Reading an antibody interface on a Leptospira DUF167 protein

The surface this antibody covers on the DUF167 domain-containing protein from Leptospira takes in the end of a helix, the charged loop that follows it, and the protein's C-terminal tail. The binder is an Fv whose heavy chain spans most of this patch, while its light chain reaches the helix and a nearby strand. Every structure and every change in binding described here is computed rather than measured.

Target sequence: MKISIKVKANQKVQGLTFTSETECIAKLKSLPIKGKANQELVGLLAEHFGVTKKDIQIISGQLSNLKTVEILNLD

Starting antibody: VH: QVQLVQSGAEVKKPGASVKVSCKASGYTFTSRYIHWVRQAPGQGLEWMGWIDTYSGDTNYAQKVQGRVTMTADTSTSTAYMDLRSLRSDDTAVYYCARGFRRHSRNVWGQGTTVTVSS VL: DIVMTQTPLSLSVTPGQPASISCKSSQSLLLSNGNIYLYWYLQKPGQPPQLLIYEVSIRDSGVPDRFSGSGSGTDFTLKISRVEAEDVGIYYCMQASQSPYTFGQGTKVEIK

Structure prediction before any mutation:
């Protein structure tokens, strides 16, 4: 399953808001630098889908606020 | 077919330890958390914690914090729950389970009866 | 910890009659992702719990349509439109919106 994500970093409140099955706005507490925001995003997505972090892969936009993430091994 | 198969019943004395196994099959073991839930005789269900089978990270319920260790063996696709310093009120059926999200199918083991008596 | 309170704790139902079980949480289960991880389980005698309803109102695969779930925020209901003999057991609500996950006390359903 592939999801388009718009990241808003450096927020006071963390959360995911799905605007469709495959489109999400992610509010992250981390600063938008050095992979910290990406690590937080992966953790939020893992918890949301009920998979381990192994199955959350950022496939594009590693350095961008617009990302494509693949979720593996969904039922 | 996704299955969780648990080890057999145990009888223990107060102060001993018990280690319950949960063997997974039919899915990628490292893709799912394993949760442990117990049920004392005639009582409701009590969540004990989970393990991330990929990272080994754990989250324990406060009531069992300090007495429980949850582990995962990826080579055998088996999760373990080790409960130490057993008391009579630890007498329960212990379940392993996975899948508490829409995209992660809910499956329970058959349960393991642990009896703690003098 | 989120306390889940079920009412009633026991009910005895004439076959073919409806049943309704309330589950109330000590705080809102609504997450920022718009999801409420509120589950209903049936535990038949001698068996592990089996999932009936996930995310408030969605029936698990193979669950008869006489089972329905509803609610929002802190107030949730499981309804059985016509109770059958195979529905006997203990019903639990459970929240997985935040750790630790917590269960209601259970509601024992019997046929009279």
């Amino acid at each position: 399953m592939k999801i388009s994500i718009k990241v808003k970093a450096n927020q006071k409140v963390q959360g995911l808001t799905f605007t469709s099955e495959t489109e999400c706005i992610a509010k992250l507490k981390s600063l938008p630098i050095k992979g910290k925001a990406n690590q937080e995003l992966v953790g939020l997505l893992a918890e949301h889908f009920g998979v381990t972090k192994k199955d959350i892969q950022i496939i594009s936009g590693q350095l961008s606020n617009l990302k494509t993430v693949e979720i593996l091994n969904l039922d | 077919q996704v299955q969780l198969v648990q080890s057999g019943a145990e009888v223990k004395k107060p102060g001993a330890s018990v280690k319950v196994s949960c063997k997974a099959s039919g899915y990628t073991f490292t893709s799912r958390y394993i949760h442990w839930v117990r049920q004392a005789p005639g009582q409701g269900l009590e969540w004990m914690g989970w393990i991330d089978t990929y990272s080994g990270d754990t989250n324990y319920a406060q009531k069992v914090q300090g007495r429980v260790t949850m582990t995962a063996d990826t080579s055998t696709s088996t999760a373990y729950m080790d409960l130490r310093s057993l008391r009579s009120d630890d007498t329960a059926v212990y379940y392993c389970a996975r899948g508490f999200r829409r995209h992660s199918r809910n499956v329970w083991g058959q349960g393991t009866t642990v009896t703690v008596s003098s | 910890d989120i306390v889940m309170t079920q009412t009633p704790l026991s009910l005895s139902v004439t076959p073919g009659q409806p049943a309704s079980i309330s589950c109330k949480s000590s705080q809102s289960l609504l997450l920022s992702n718009g999801n409420i991880y509120l589950y209903w389980y049936l535990q038949k005698p001698g068996q592990p719990p089996q999932l009936l309803i996930y995310e408030v109102s969605i029936r698990d695969s193979g669950v008869p349509d006489r089972f329905s779930g509803s609610g929002s925020g802190t107030d949730f209901t499981l309804k059985i439109s016509r109770v059958e003999a195979e529905d006997v057991g203990i019903y639990y609500c459970m929240q997985a919106s935040q750790s630790p996950y917590t269960f209601g006390q259970g509601t024992k359903v019997e046929i009279k």

Residues are numbered sequentially along each chain, not by an antibody scheme. The starting antibody is the first running best.

The first variant changes heavy-chain tyrosine 33 to alanine and serine 104 to asparagine. Tyr33, in CDR-H1, rests against target Thr52, and Ser104, in CDR-H3, hydrogen-bonds to the backbone of target Gly50. With these substitutions, the antibody is predicted to bind more loosely, so the start stays in place. Ala33 only grazes Thr52, and Asn104 finds no lasting partner. Either loss could account for the drop.

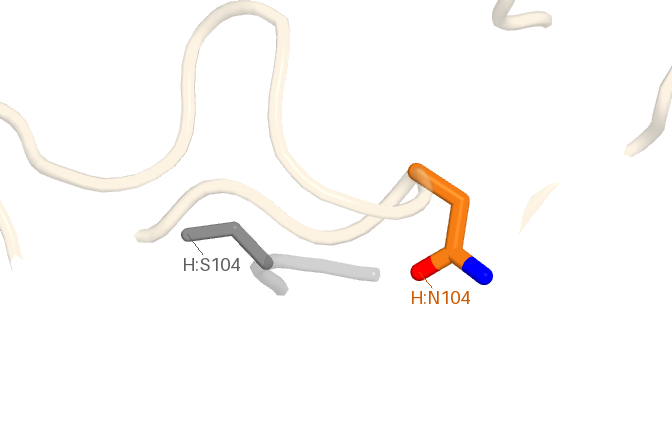
Heavy-chain serine 104 to asparagine, with the old side chain gray and the new one orange; target residues, blue in the close-ups, are too distant to appear here. These views use one predicted model apiece and draw its polar contacts as dashes; the text goes by what most predictions agree on, which may be fewer bonds.

Next come heavy-chain serine 55 to aspartate and asparagine 59 to arginine, in CDR-H2. Neither original residue keeps a contact with the target. The predicted change in binding is a large increase, and this variant becomes the running best. Heavy-chain Asp55 lies against target Lys53 and forms a salt bridge with it, while Arg59 pairs with target Glu47. Matching the target's charges probably explains the gain, though the share of each substitution is unknown.

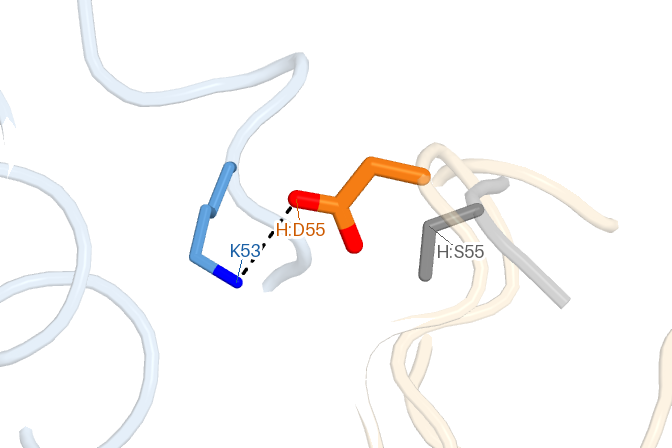
Heavy-chain serine 55 to aspartate, beside target Lys53.

Heavy-chain histidine 103 to arginine alters a CDR-H3 residue that leans on target Leu74 and bonds backbone to backbone with target Asp75. The variant is predicted to roughly preserve affinity and is not kept. Arg103 holds no consistent contact in this model, so the contacts do not explain the level result.

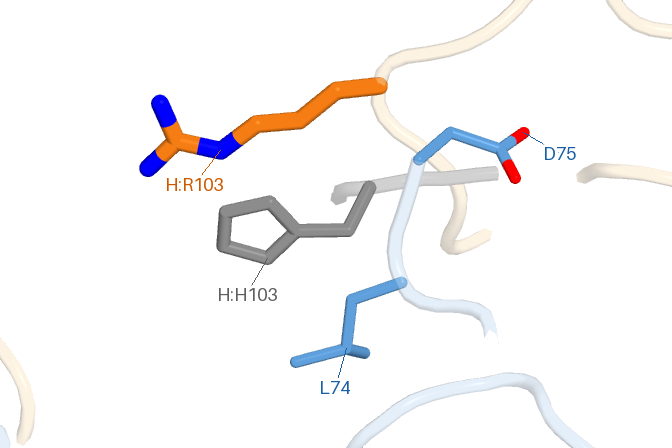
Heavy-chain histidine 103 to arginine, with target Leu74 and Asp75.

Another variant pairs heavy-chain tyrosine 33 to leucine with arginine 59 to asparagine. In the running best, Tyr33 covers target Ala46, Glu47, Val51 and Thr52, and Arg59 has its salt bridge to Glu47. Modelled binding trails that of the running best, which stands. Leu33 sits against target Gly50, Val51 and Thr52 but misses the helix, and Asn59 hardly reaches Glu47. A weaker hold on the helix is a plausible cause.

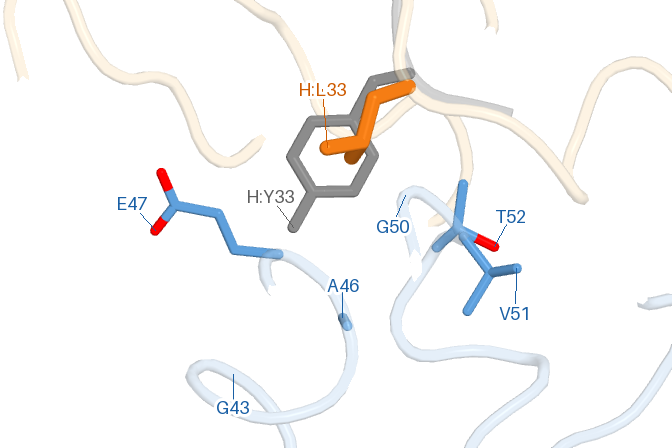
Heavy-chain tyrosine 33 to leucine, among target Ala46, Glu47, Gly50, Val51 and Thr52.

Heavy-chain aspartate 55 to asparagine comes with light-chain serine 32 to aspartate. The original aspartate pairs with target Lys53, and the serine, in CDR-L1, touches target Thr17. The computed outcome is strongly negative for binding, and both are dropped. Heavy-chain Asn55 only brushes Lys53, and light-chain Asp32 skims target Val13, Gln14, Leu16 and Thr17. Asparagine has nearly the shape of aspartate without its charge, so the missing salt bridge is a likely contributor.

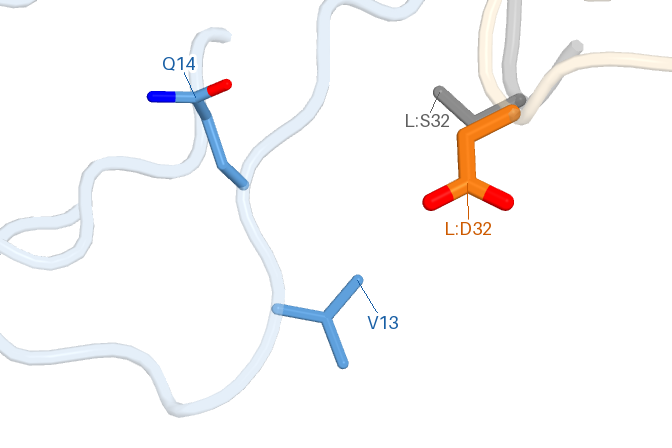
Light-chain serine 32 to aspartate, near target Val13 and Gln14, with the earlier binder overlaid on the new pose.

Heavy-chain tyrosine 54 to proline and aspartate 55 to serine replace neighbours in CDR-H2. Tyr54 lies across target Thr52, Lys53 and Lys54, beside the aspartate's salt bridge to Lys53. With these in place, predicted binding falls sharply, and the running best is unchanged. The variant cannot be placed reliably on the target, so its contacts are unknown. It gives up a broad ring and a charge, and proline may also distort the loop.

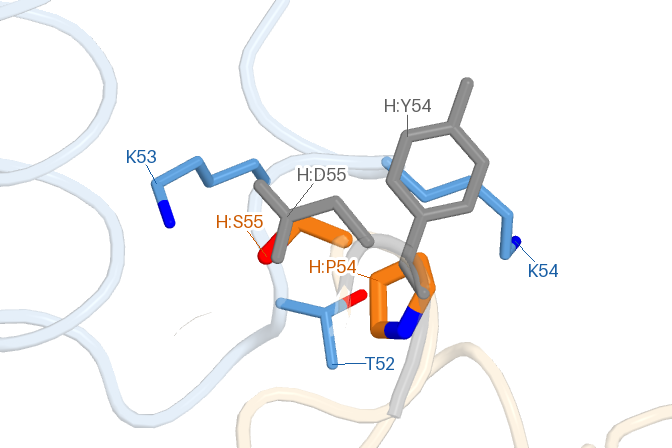
Heavy-chain tyrosine 54 to proline and aspartate 55 to serine, overlaid on the earlier pose with target Thr52, Lys53 and Lys54.

The next pair is heavy-chain aspartate 57 to glutamate and arginine 101 to serine. Asp57, in CDR-H2, also pairs with target Lys53. Arg101, in CDR-H3, hydrogen-bonds to the backbone of target Glu47 and His48 and lies along His48, Phe49 and Gly50. So altered, the antibody is expected to bind more loosely, and the pair is set aside. Glu57 keeps the salt bridge, whereas Ser101 manages only a hydrogen bond to the backbone of target Phe49. The shorter reach at position 101 may be responsible, but it is not tested alone here.

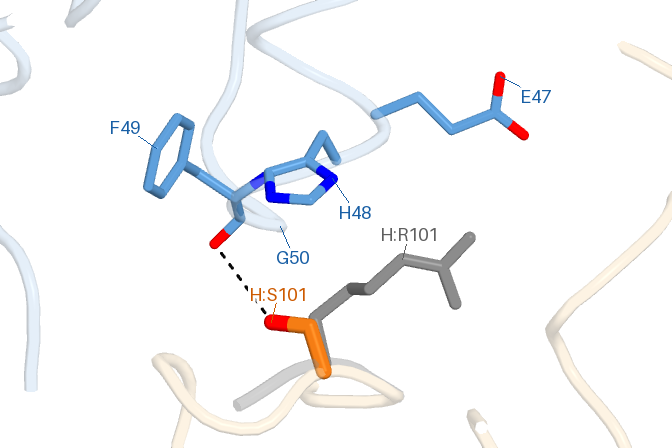
Heavy-chain arginine 101 to serine, with target Glu47, His48, Phe49 and Gly50.

Light-chain leucine 31 to tyrosine replaces a CDR-L1 residue with no persistent target contact. The computed change in binding is an increase, and Tyr31 joins the running best. The tyrosine has no regular partner in this model either, although light-chain Asn33 shifts from target Phe18 to Leu16. The loop may settle differently, but the contacts offer no clear explanation.

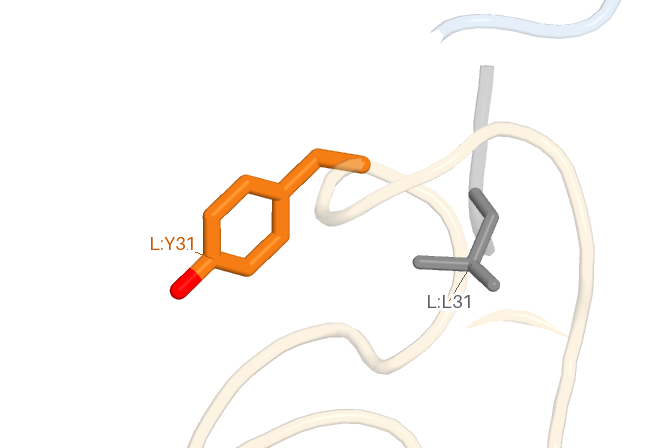
Light-chain leucine 31 to tyrosine, with the earlier binder overlaid on the new pose and no target residue near enough to draw.

Heavy-chain histidine 103 to arginine now returns alongside light-chain asparagine 33 to lysine. His103 meets target Leu74 and Asp75, and Asn33 rests on target Leu16. The variant is predicted to enhance affinity, and both substitutions are carried forward. Arg103 keeps the histidine's contacts and adds a hydrogen bond to the Asp75 backbone, while Lys33 only grazes target Phe18. A positive side chain plausibly suits the acidic C-terminus, yet arginine alone makes little difference in the earlier background, so the gain belongs to the combination.

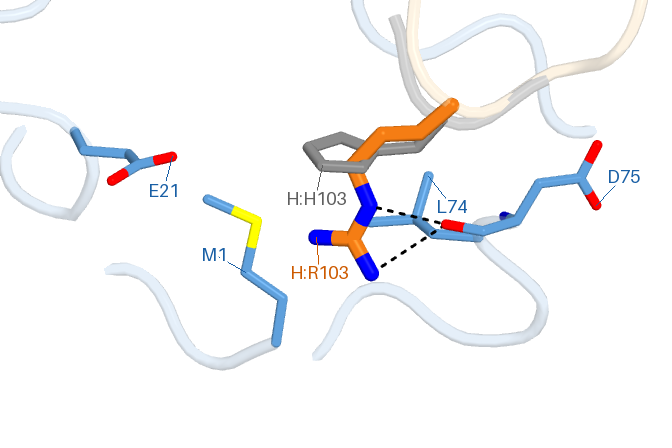
Heavy-chain histidine 103 to arginine, with target Met1, Glu21, Leu74 and Asp75.

Heavy-chain arginine 101 to leucine changes just the residue that lies over the end of the target helix, bonded to the backbone of Glu47 and His48. Predicted binding falls short of the running best, so arginine stays. Leu101 scarcely meets Glu47, and new contacts elsewhere, including a hydrogen bond from light-chain Tyr101 to that glutamate, apparently do not compensate. The end of a helix exposes carbonyl oxygens, which probably suit a long, positive hydrogen-bond donor better than a hydrocarbon.

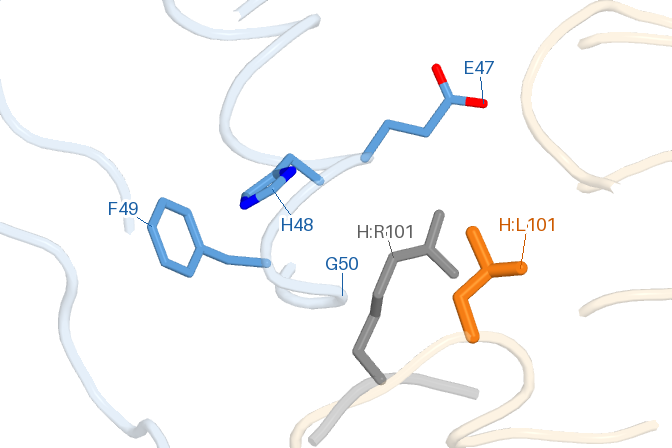
Heavy-chain arginine 101 to leucine, with target Glu47, His48, Phe49 and Gly50.

Heavy-chain tyrosine 54 to aspartate is combined with arginine 103 to tyrosine. Tyr54 spans target Thr52 through Lys54, and Arg103 holds target Leu74 and Asp75. Against the running best, the computed outcome is negative for binding, and neither is retained. Asp54 touches only Lys54. Tyr103 loses the extra hydrogen bond to Asp75 but keeps the other tail contacts and reaches target Phe49. Heavy-chain Trp50 also lets go of target Glu47. Even beside lysines, an acid may be a poor trade for a ring that covers the loop.

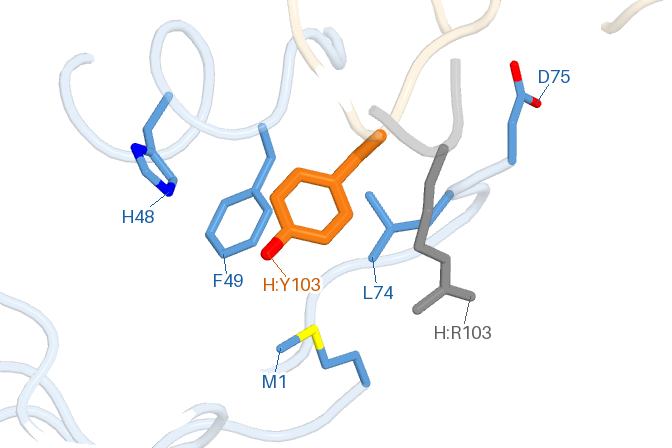
Heavy-chain arginine 103 to tyrosine, with target Met1, His48, Phe49, Leu74 and Asp75.

Heavy-chain tyrosine 54 to aspartate is then paired with light-chain lysine 33 to asparagine. The tyrosine covers the target loop, while the lysine just brushes target Phe18. With both in place, modelled binding falls, and the running best holds. Asp54 again touches only target Lys54, while Asn33 lies against target Leu16 and hydrogen-bonds to its backbone and to target His48. Both Asp54 variants lose ground, which points toward the missing ring without isolating it.

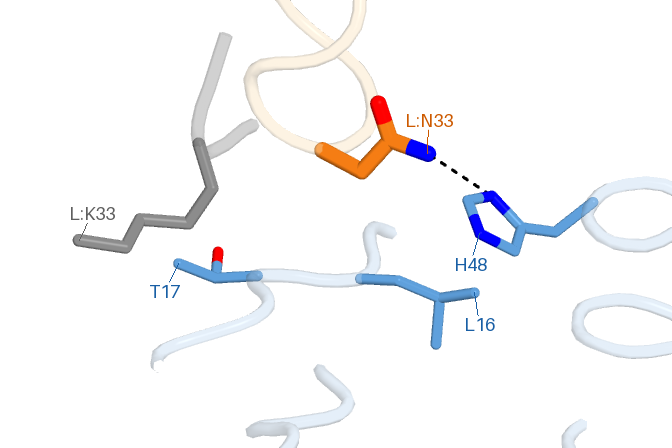
Light-chain lysine 33 to asparagine, near target Leu16, Thr17 and His48, with the earlier binder overlaid on the new pose.

Heavy-chain aspartate 55 to asparagine appears again, now with light-chain tyrosine 37 to phenylalanine. The aspartate pairs with target Lys53, and Tyr37, in CDR-L1, lightly touches target His48. Once these are made, the antibody is predicted to bind far more loosely, and they are discarded. Phe37 settles against His48, but Asn55 hardly reaches Lys53, which also loses its salt bridge to heavy-chain Asp52 and its contact with heavy-chain Tyr54. The aspartate at position 55 may help hold the lysine where its neighbours can engage it.

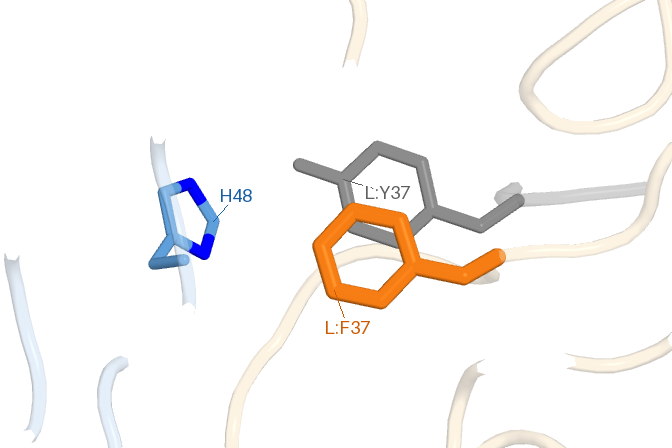
Light-chain tyrosine 37 to phenylalanine, beside target His48.

Heavy-chain aspartate 52 to leucine and arginine 98 to asparagine involve separate parts of the site. Asp52, in CDR-H2, touches target Thr52 and engages both the backbone and the charge of target Lys53. Arg98, in CDR-H3, forms a salt bridge with target Asp75. The predicted change in binding is a large decrease, and the variant is left behind. No dependable arrangement of the complex emerges. Removing charge partners for both the loop and the tail is a reasonable explanation.

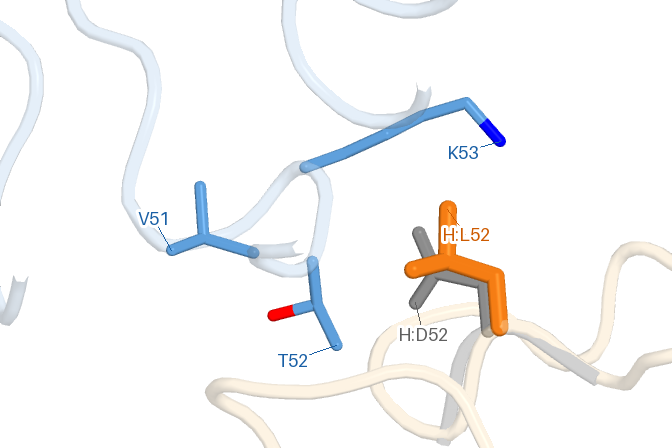
Heavy-chain aspartate 52 to leucine, overlaid on the earlier pose with target Val51, Thr52 and Lys53.

Heavy-chain aspartate 55 to glutamine accompanies light-chain tyrosine 101 to asparagine. The aspartate pairs with target Lys53, and the tyrosine, in CDR-L3, grazes target Glu47. The variant is predicted to lower affinity greatly and is not kept. Gln55 lies against Lys53 without a salt bridge, and Asn101 has no stable contact. Heavy-chain Ser31 also loses hydrogen bonds to the target loop, and heavy-chain Arg32 its salt bridge to target Asp75. Touching the lysine seems no substitute for matching its charge.

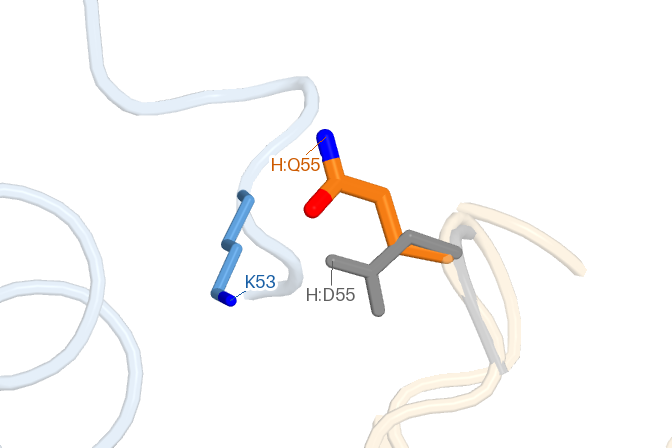
Heavy-chain aspartate 55 to glutamine, beside target Lys53.

Heavy-chain aspartate 55 to tryptophan and light-chain tyrosine 37 to leucine revisit the salt bridge to target Lys53 and the faint contact with target His48. Computed binding lags far behind that of the running best, which remains. Trp55 rests on Lys53, Leu37 has no lasting partner, and heavy-chain Asp52 again loses its salt bridge. Bulk appears unable to replace the charge, though the light-chain substitution may contribute.

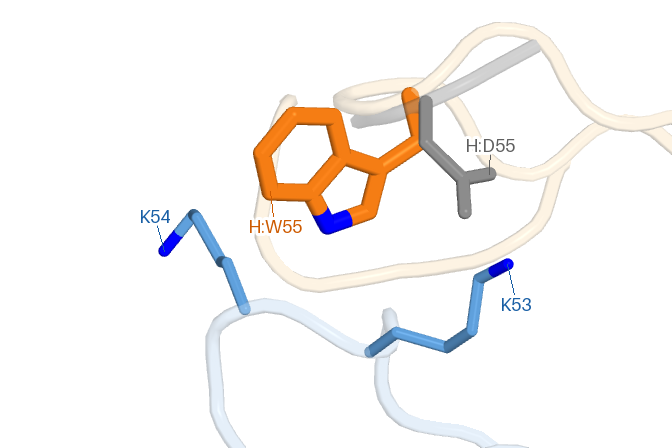
Heavy-chain aspartate 55 to tryptophan, with target Lys53 and Lys54.

Heavy-chain threonine 30 to tyrosine comes with arginine 101 to aspartate. Thr30, in CDR-H1, hydrogen-bonds through its backbone to target Thr52 and touches target Lys54, while Arg101 covers the helix end. The computed outcome is strongly negative for binding, and both are dropped. The modelled placement is too uncertain to read contacts from. Aspartate could be repelled by the helix carbonyls and target Glu47, and the larger tyrosine could crowd the loop.

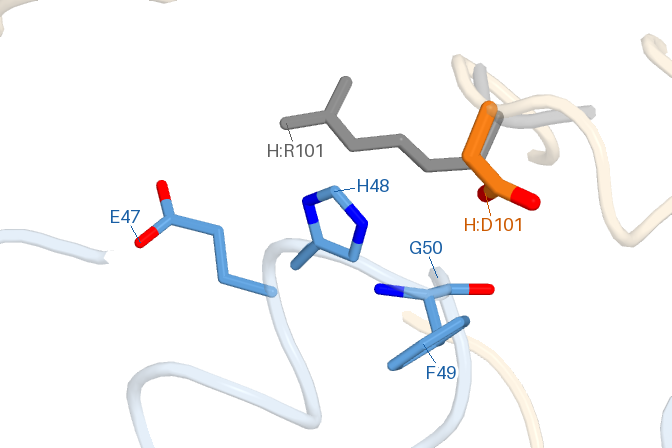
Heavy-chain arginine 101 to aspartate, overlaid on the earlier pose with target Glu47, His48, Phe49 and Gly50.

Heavy-chain arginine 103 to tyrosine is also tried with light-chain tyrosine 31 to histidine. Arg103 holds target Leu74 and Asp75, and in the running best Tyr31 rests against target His48. With these in place, predicted binding stays about level, and the running best is retained. Tyr103 keeps the Leu74 contact and the backbone pairing with Asp75, trading the extra hydrogen bond for contact with target Phe49. His31 has no regular partner, while light-chain Tyr101 gains a hydrogen bond to target Glu47. The gains and losses may cancel.

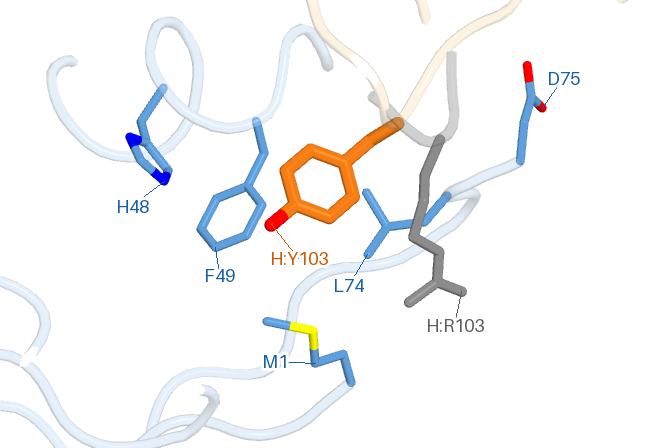
Heavy-chain arginine 103 to tyrosine, among target Met1, His48, Phe49, Leu74 and Asp75.

The best design overall carries heavy-chain Asp55, Arg59 and Arg103 with light-chain Tyr31 and Lys33. It is predicted to bind far better than the start, and its interface is modelled with confidence.

Final antibody: VH: QVQLVQSGAEVKKPGASVKVSCKASGYTFTSRYIHWVRQAPGQGLEWMGWIDTYDGDTRYAQKVQGRVTMTADTSTSTAYMDLRSLRSDDTAVYYCARGFRRRSRNVWGQGTTVTVSS VL: DIVMTQTPLSLSVTPGQPASISCKSSQSLLYSKGNIYLYWYLQKPGQPPQLLIYEVSIRDSGVPDRFSGSGSGTDFTLKISRVEAEDVGIYYCMQASQSPYTFGQGTKVEIK

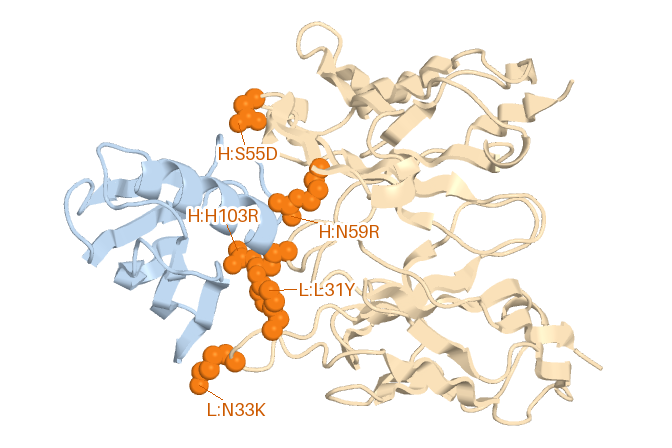
The whole final complex, with the target pale blue, the antibody pale orange and the side chains that differ from the start as orange spheres.

The predictions favor, above all, an acidic cluster around target Lys53, supplied by heavy-chain Asp52, Asp55 and Asp57. Every variant that gives up the aspartate at position 52 or 55 fares far worse, though each also carries a second substitution. They also favor positive partners for the target's acids, with heavy-chain Arg59 facing Glu47 and heavy-chain Arg32 and Arg98 facing Asp75. The helix end is best served by a long hydrogen-bond donor, heavy-chain Arg101, and the neighbouring surface by the broad rings of heavy-chain Tyr33 and Tyr54.

Heavy-chain position 103 looks more tolerant, perhaps because histidine, arginine and tyrosine can all pair with the target tail through the backbone. Light-chain Tyr31 is favored over leucine, for reasons the contacts leave open. The changes to avoid, on these predictions, are neutralizing the acids around target Lys53, trading the heavy-chain tyrosines at 33 and 54 for smaller side chains, and offering the helix end a short, hydrophobic or acidic residue in place of arginine.